The target is a protease inhibitor I42 family protein from Cyanophyceae.

Target sequence: MSEITLTQADNGRTIDIWVGDRLDVNLRENPTTGFQWGIDQNNDEVLRVEGAEYISPTTSPIGGAGQRTFTFIGQQSGTAELRLKLWREWQGESSVVERFTVTIQVHD

Starting nanobody, numbered sequentially: EVQLVESGGGVVQPGGSLRLSCVASRISFRHNDHAWYRQTPGNQRDWLATIKPGDGIGYADSVKGRFTVSRDNAKNTVYLQMNSLRPEDTALYYCRDVILDYWGQGTLVTVSS

In silico complex, binder last:
């Protein structure tokens, strides 16, 4: 079991992991704007989501961003196109202001 | 696996009240936005209310003043208190983890005389 961590710099990449590997996706999120990251598309059979956690900055100046971390486990060999979006869900899809997309290839 | 389970639906007369519950397993409502939606036979899910971590709450205009969302983090449960129910509130009611995009199976509310 390995741990892999992605950030916004990995947007658009193809990432290879093994079944049982842990994948964390760490994205900046600024709660003062009302926008939050959410899953737009994933193949749960291949890449199982374990959770998402927001960690606010403890010492950042006003306007500092916190971090949203999505955690996944490689569930089954195959390919998952993981798409995340930064939006206000009550305003619907037209509110999306940023996207994060990676292709995850899970090997057994 | 993550599961959201709604309960509390039923048949009620106009002007009546119901309280819906949504219990989650394997995730904590404490850290994610959670929302209530409803769906009528037109096959469209309409947003009703969202409760954010901390104390942020928003409501759709159609239910503001009549519906109240709340959370009990110790029970990992979100509630929707529905008062002054009208026949047009008849629908299948869903809770959703907005961050992870998980939905419950829904609980039916019927408002009729």

Every structure here, and every verdict on whether binding rises, falls or holds, is computed rather than measured.

## Round 1: G58K

Does the G58K variant bind more or less avidly than the starting design? More avidly, the prediction says. The binder's Gly58, in CDR2, has no lasting contact with the target, while lysine lies against target Trp90, probably helping to cover its broad ring. Binder Arg26 also gains a hydrogen bond to the backbone of target Glu50. This variant becomes the parent sequence, on which the next substitution is made.

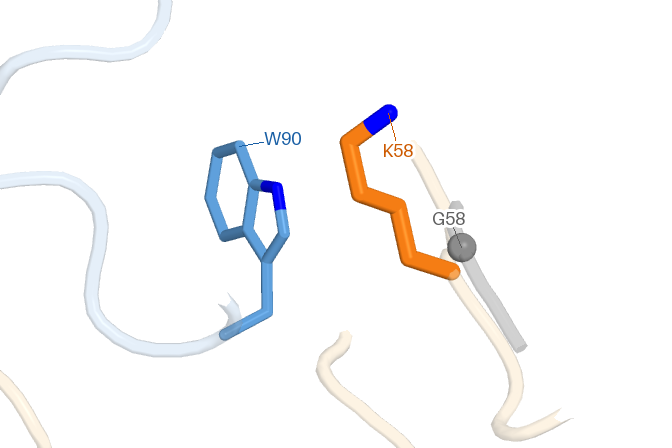
G58K beside target Trp90, with the old side chain in gray, the new one in orange and the target in blue. Throughout, dashed lines are the polar contacts of just the one model drawn; the description keeps to bonds found in a majority of the models.

## Round 2: R96W

Would R96W bind better or worse than the parent sequence? Worse, as modelled, so Arg96 stays. This CDR3 arginine only grazes target Trp87 and Glu89. Tryptophan rests against both, but removes a positive charge near the glutamate, which may outweigh the added contact. Binder Arg26 also loses its salt bridge to target Glu50.

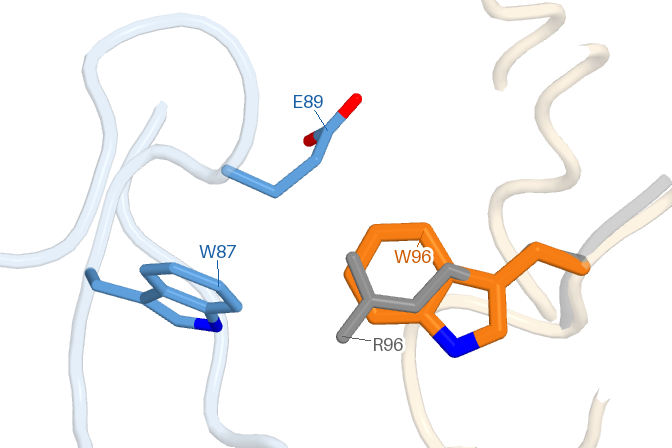
R96W with target Trp87 and Glu89.

## Round 3: L100S

Does L100S do anything to binding? Yes, it is predicted to weaken it greatly. The binder's Leu100, in CDR3, sits against target Gly51 and Phe70, a natural place for a nonpolar side chain. With small, polar serine, the binder cannot be placed reliably, so lost packing is only a possible explanation. Leucine stays.

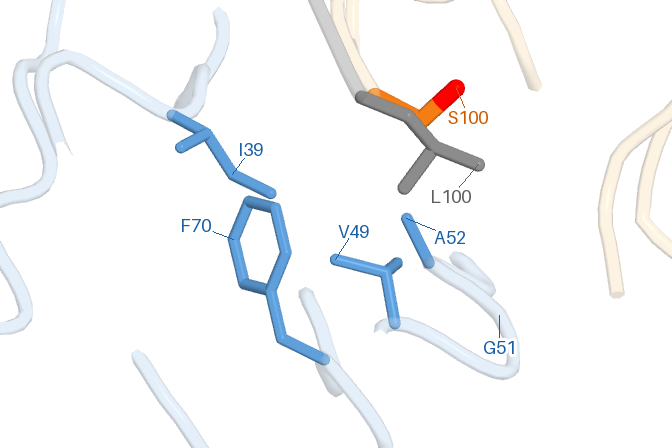
L100S among target Ile39, Val49, Gly51, Ala52 and Phe70.

## Round 4: I99T

How does I99T bind compared with the parent sequence? More tightly, by prediction, and it is kept. In CDR3, Ile99 touches target Gln36 and Phe70 and pairs its backbone with that of target Ile39. Threonine preserves the pairing and the Phe70 contact while hydrogen bonding to Gln36, so its branched shape and hydroxyl seem to suit this partly polar site. The binder's Ser28 and His31 also gain hydrogen bonds to the target backbone.

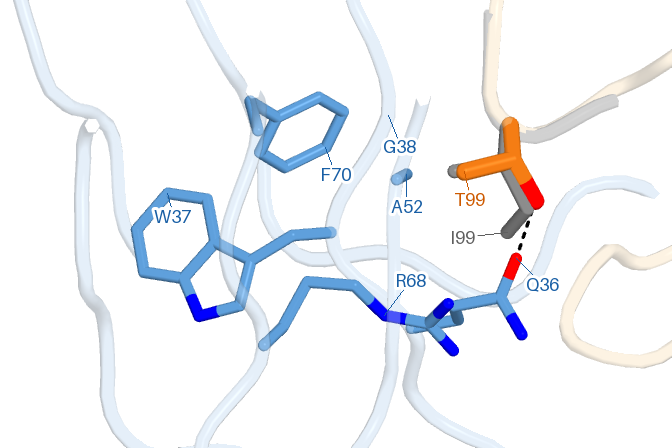
I99T with nearby target residues, including Gln36 and Phe70.

## Round 5: Y102P

Is Y102P a more or less avid binder than its parent? Far less avid, in the calculation, and it is dropped. Tyr102, in CDR3, hydrogen bonds to target Asp44 and leans on target Val49. Proline cannot donate that bond and may distort the backbone, though no dependable bound structure emerges to confirm this.

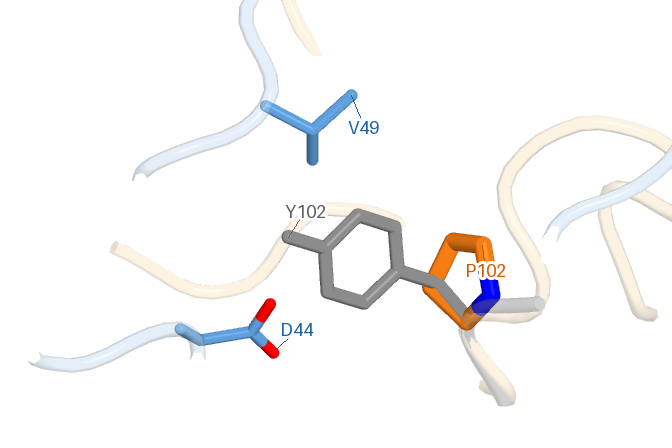
Y102P with target Asp44 and Val49.

## Round 6: H31F

Would the H31F variant bind the target better or worse than its parent? Better, as computed, so it becomes the parent sequence. His31, in CDR1, touches target Glu53 and hydrogen bonds to the backbone of target Tyr54. Phenylalanine gives up that bond but lies against both residues, keeping its own backbone bond to target Arg68. Ring packing appears to matter more here than a polar side chain. Elsewhere, binder Ile27 meets target Gly51 as binder Leu100 loses its contacts.

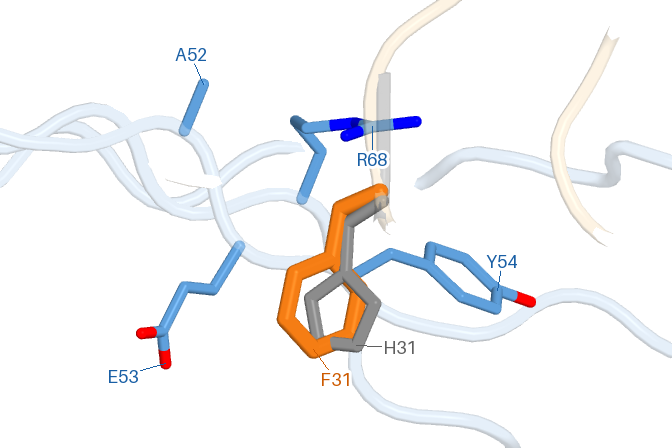
H31F with target Ala52, Glu53, Tyr54 and Arg68.

## Round 7: S28E

Does S28E affect binding at all? Yes, it weakens predicted binding, so serine remains. Ser28, in CDR1, nestles against target Ala52 and hydrogen bonds to its backbone. Glutamate finds no stable partner. It is probably too long for this close approach, and the target's nearby Glu50 and Glu53 may repel it.

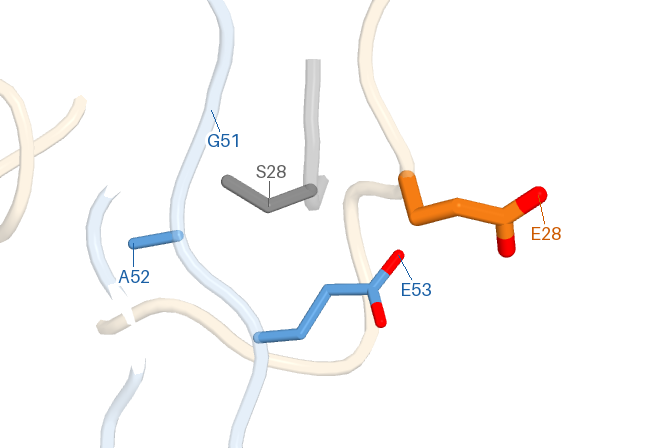
S28E beside target Gly51, Ala52 and Glu53.

## Round 8: D33V

How does D33V compare with the parent sequence? It is expected to bind much more weakly, and is set aside. Asp33, in CDR1, hydrogen bonds to target Gln36 through both backbone and side chain, despite sitting near the like charge of target Glu89. Valine touches both residues but makes neither bond, suggesting that those bonds are worth more than relief from the repulsion.

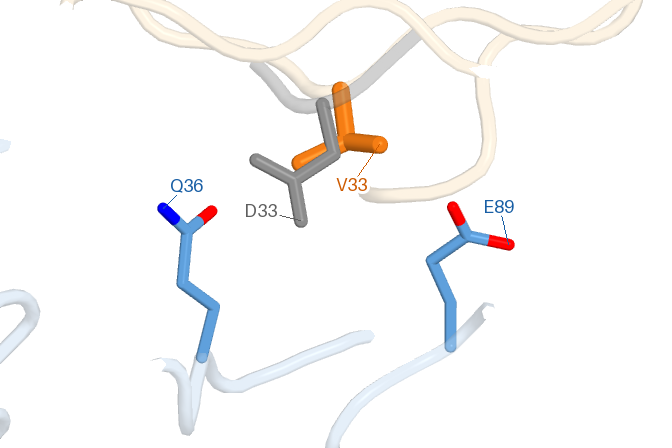
D33V with target Gln36 and Glu89.

## Round 9: Y102P

With Phe31 now in the binder, does Y102P bind more or less avidly than its parent? Again the prediction is far less avidly. Tyrosine's contacts with target Asp44 and Val49 vanish, and proline forms nothing lasting in their place. Binder Lys52 also loses hold of target Gly34. The parent sequence is unchanged.

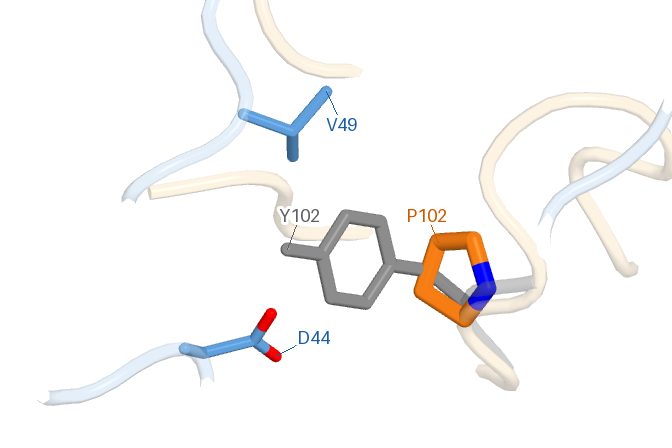
Y102P near target Asp44 and Val49.

## Round 10: F31N

Would F31N bind better or worse than the parent sequence? Much worse, as modelled, so Phe31 stays. Asparagine keeps the backbone bond to target Arg68 and adds a hydrogen bond to target Glu53, but loses the ring's packing against target Glu53 and Tyr54. This supports the idea that the patch favors a broad, nonpolar face.

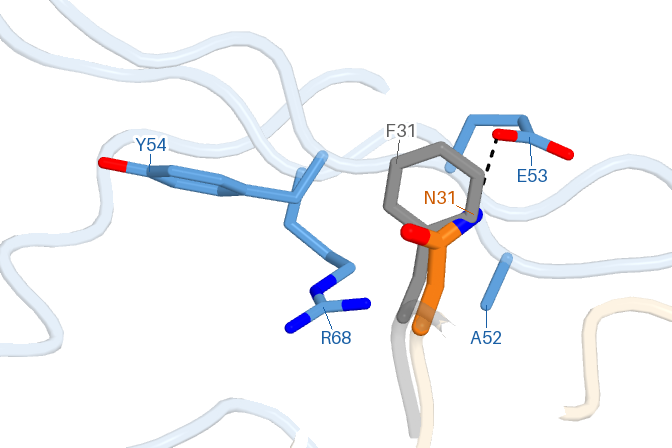
F31N with target Ala52, Glu53, Tyr54 and Arg68.

## Round 11: Y102K

Does Y102K make any difference to binding? Yes, it strengthens it in the prediction, and is carried forward. Lysine trades tyrosine's hydrogen bond to target Asp44 and contact with target Val49 for a salt bridge to Asp44. Charge pairing with this loop residue plausibly repays the lost packing. Binder Leu100 also returns to target Gly51 and Phe70.

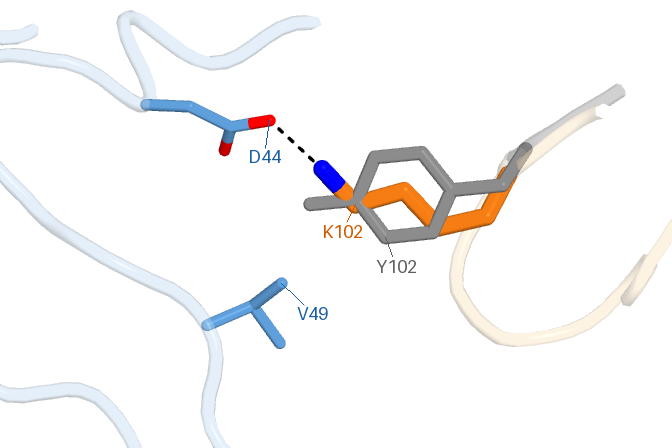
Y102K with target Asp44 and Val49.

## Round 12: D33N

How does D33N bind relative to its parent? More weakly, by calculation, so Asp33 is retained. Asparagine hydrogen bonds to target Gln36 and Glu89, but lacks aspartate's backbone bond and packing with Gln36. The binder's framework Tyr37 also loses its bond to Glu89. Even this similar side chain may unsettle the local network.

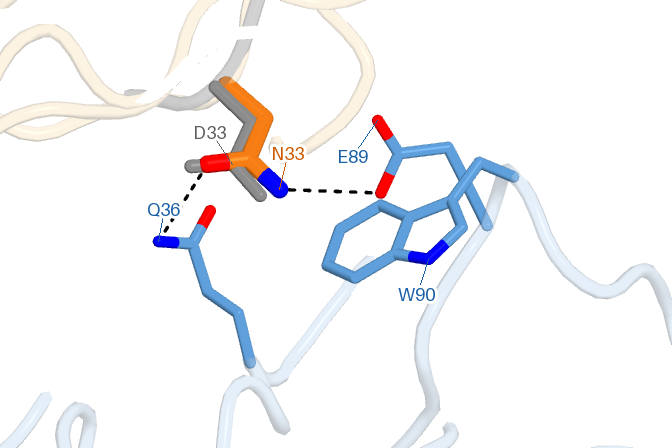
D33N with target Gln36, Glu89 and Trp90.

## Round 13: K58N

Will K58N hold the target more or less avidly? Less avidly, the modelling suggests, and lysine stays. Both side chains touch target Trp90, and no other contact changes, so the contacts alone do not explain the result. Lysine's longer carbon chain may simply cover the ring better.

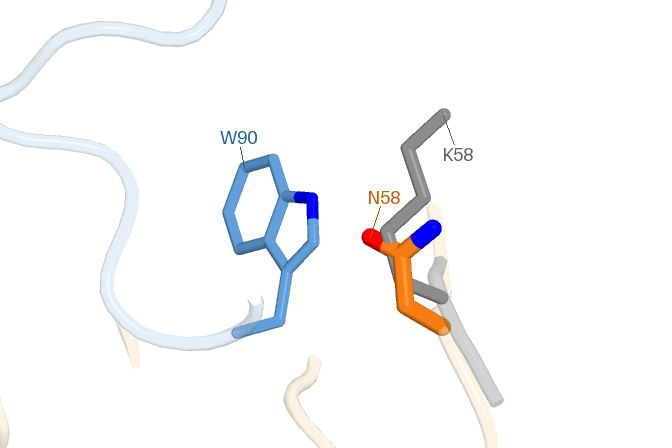
K58N beside target Trp90.

## Round 14: R96M

Would R96M bind better or worse than the parent sequence? Far worse, by prediction, and it is discarded. The binder's Arg96 only brushes target Trp87 and Glu89, and methionine holds on to neither. So little lost contact hardly explains so large a drop. Since uncharged tryptophan also fares worse, positive charge near Glu89 may be what counts.

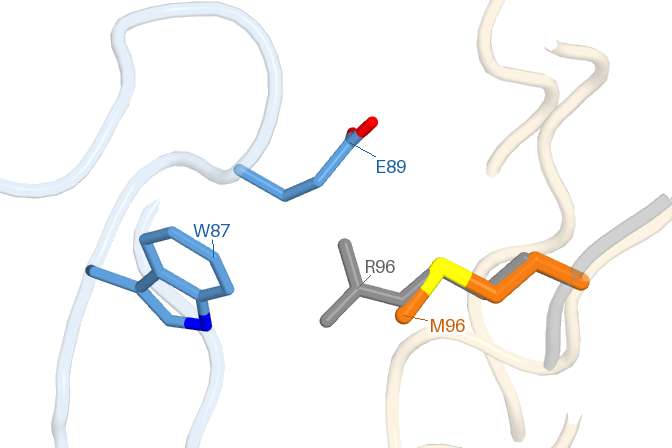
R96M with target Trp87 and Glu89.

## Round 15: D101N

Does D101N change binding at all? Yes, computed binding strengthens, and the substitution enters the parent sequence. Asp101, in CDR3, rests against target Ile39. Asparagine keeps that contact and hydrogen bonds to the backbone of target Ile39 and Asp40. The likely advantage is that its amide can donate hydrogen bonds, which charged aspartate cannot.

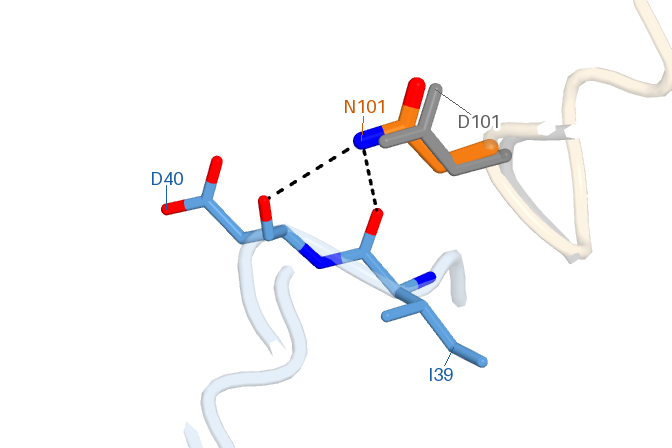
D101N with target Ile39 and Asp40.

## Round 16: N101Q

How does N101Q measure up to the parent sequence? It is predicted to bind far more weakly, so Asn101 stays. Glutamine still touches target Ile39 but loses the bonds to the backbone of target Ile39 and Asp40. Its extra carbon probably pushes the amide out of position.

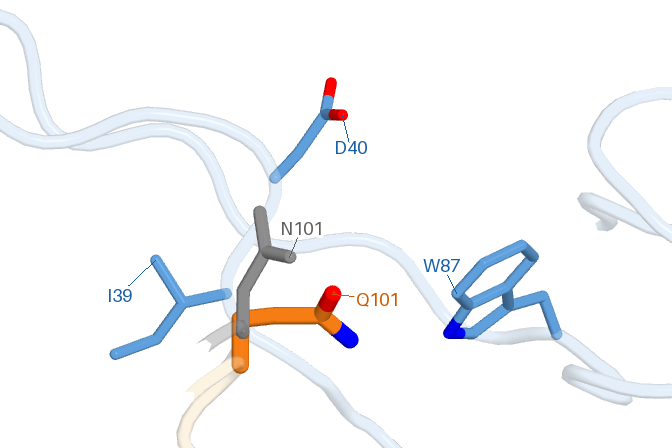
N101Q with target Ile39, Asp40 and Trp87.

## Round 17: N101S

Does N101S bind more or less avidly than its parent? Less avidly, as computed, and it is not kept. Serine likewise stays against target Ile39 without asparagine's bonds to the target backbone. Its hydroxyl can donate a hydrogen bond but presumably falls short, so length seems to matter alongside chemistry.

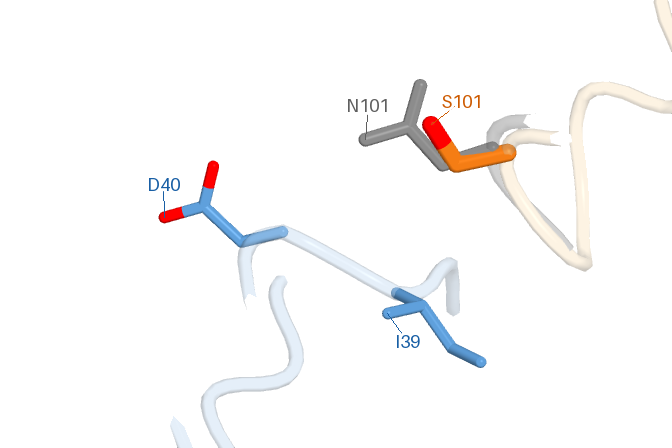
N101S with target Ile39 and Asp40.

## Round 18: K102Y

Would the reversal K102Y bind better or worse than the parent sequence? Worse, in the prediction, so lysine remains. Tyrosine recovers its hydrogen bond to target Asp44 and its contact with target Val49, at the cost of the salt bridge. The preference for lysine thus holds with binder Asn101 in place.

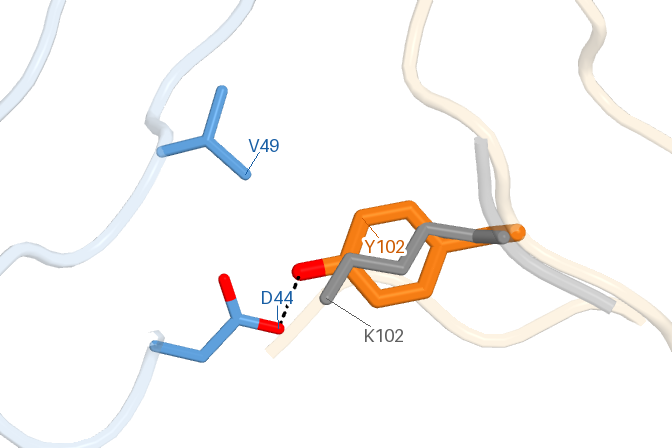
K102Y with target Asp44 and Val49.

## Round 19: T50Y

Does T50Y have any effect on binding? Yes, it sharply weakens modelled binding, and threonine stays. Thr50, in CDR2, hydrogen bonds to target Glu89 and touches target Trp90. Tyrosine does both and also presses against Glu89, but the binder's Ser28, Asp33 and Tyr37 lose their packing on target Ala52, Gln36 and Glu89, respectively. The bulky ring may shift how the binder sits.

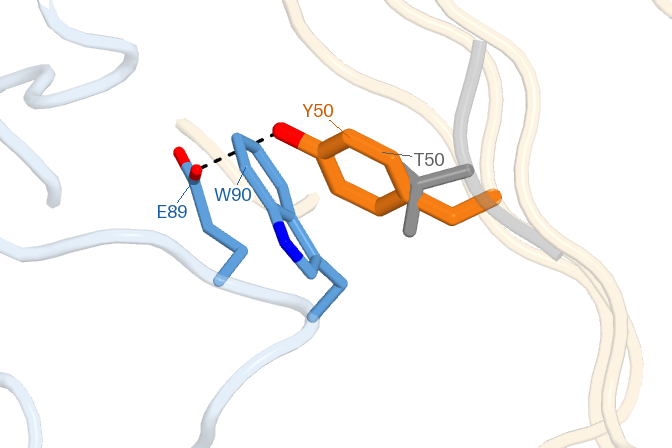
T50Y with target Glu89 and Trp90.

## What this target wants

The best design combines G58K, I99T, H31F, Y102K and D101N. It is predicted to bind far better than the starting nanobody, and its interface is modelled with confidence.

Final sequence: EVQLVESGGGVVQPGGSLRLSCVASRISFRFNDHAWYRQTPGNQRDWLATIKPGDGIKYADSVKGRFTVSRDNAKNTVYLQMNSLRPEDTALYYCRDVTLNKWGQGTLVTVSS

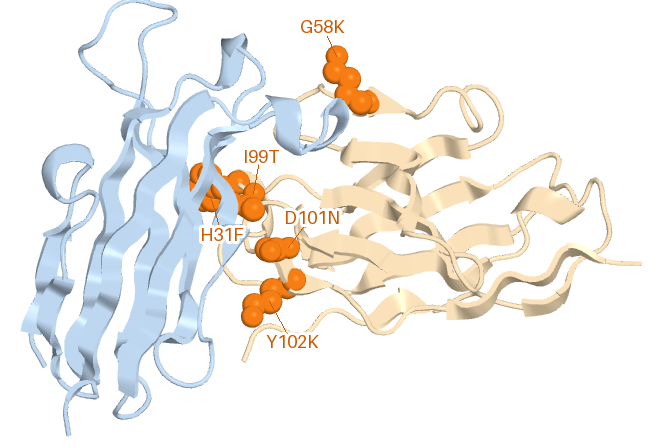
The final complex, with the target in pale blue, the binder in pale orange and the changed side chains as orange spheres.

In CDR3, the predictions favor well-fitted polar side chains: threonine at 99 for target Gln36 and Phe70, asparagine at 101 for the backbone of target Ile39 and Asp40, and lysine at 102 for target Asp44. In CDR1, they favor a small hydroxyl at 28 beside target Ala52, a nonpolar ring at 31 against target Glu53 and Tyr54, and aspartate at 33 for target Gln36.

Around target Glu89 and Trp90, which the binder's framework Tyr37 and Trp47 help enclose, the preferred binder residues are compact Thr50, long Lys58 and positive Arg96, which forms a salt bridge with Glu89 in the final model.

The predictions argue against bulk at binder position 50, glutamate at 28, losing the charge at 33 or 96, a longer or shorter side chain at 101, and proline at 102. They also strongly favor leucine over serine at 100, although its contacts come and go. Across these rounds, an added contact is no guarantee of improvement, so weigh it against what the old side chain and its neighbors give up.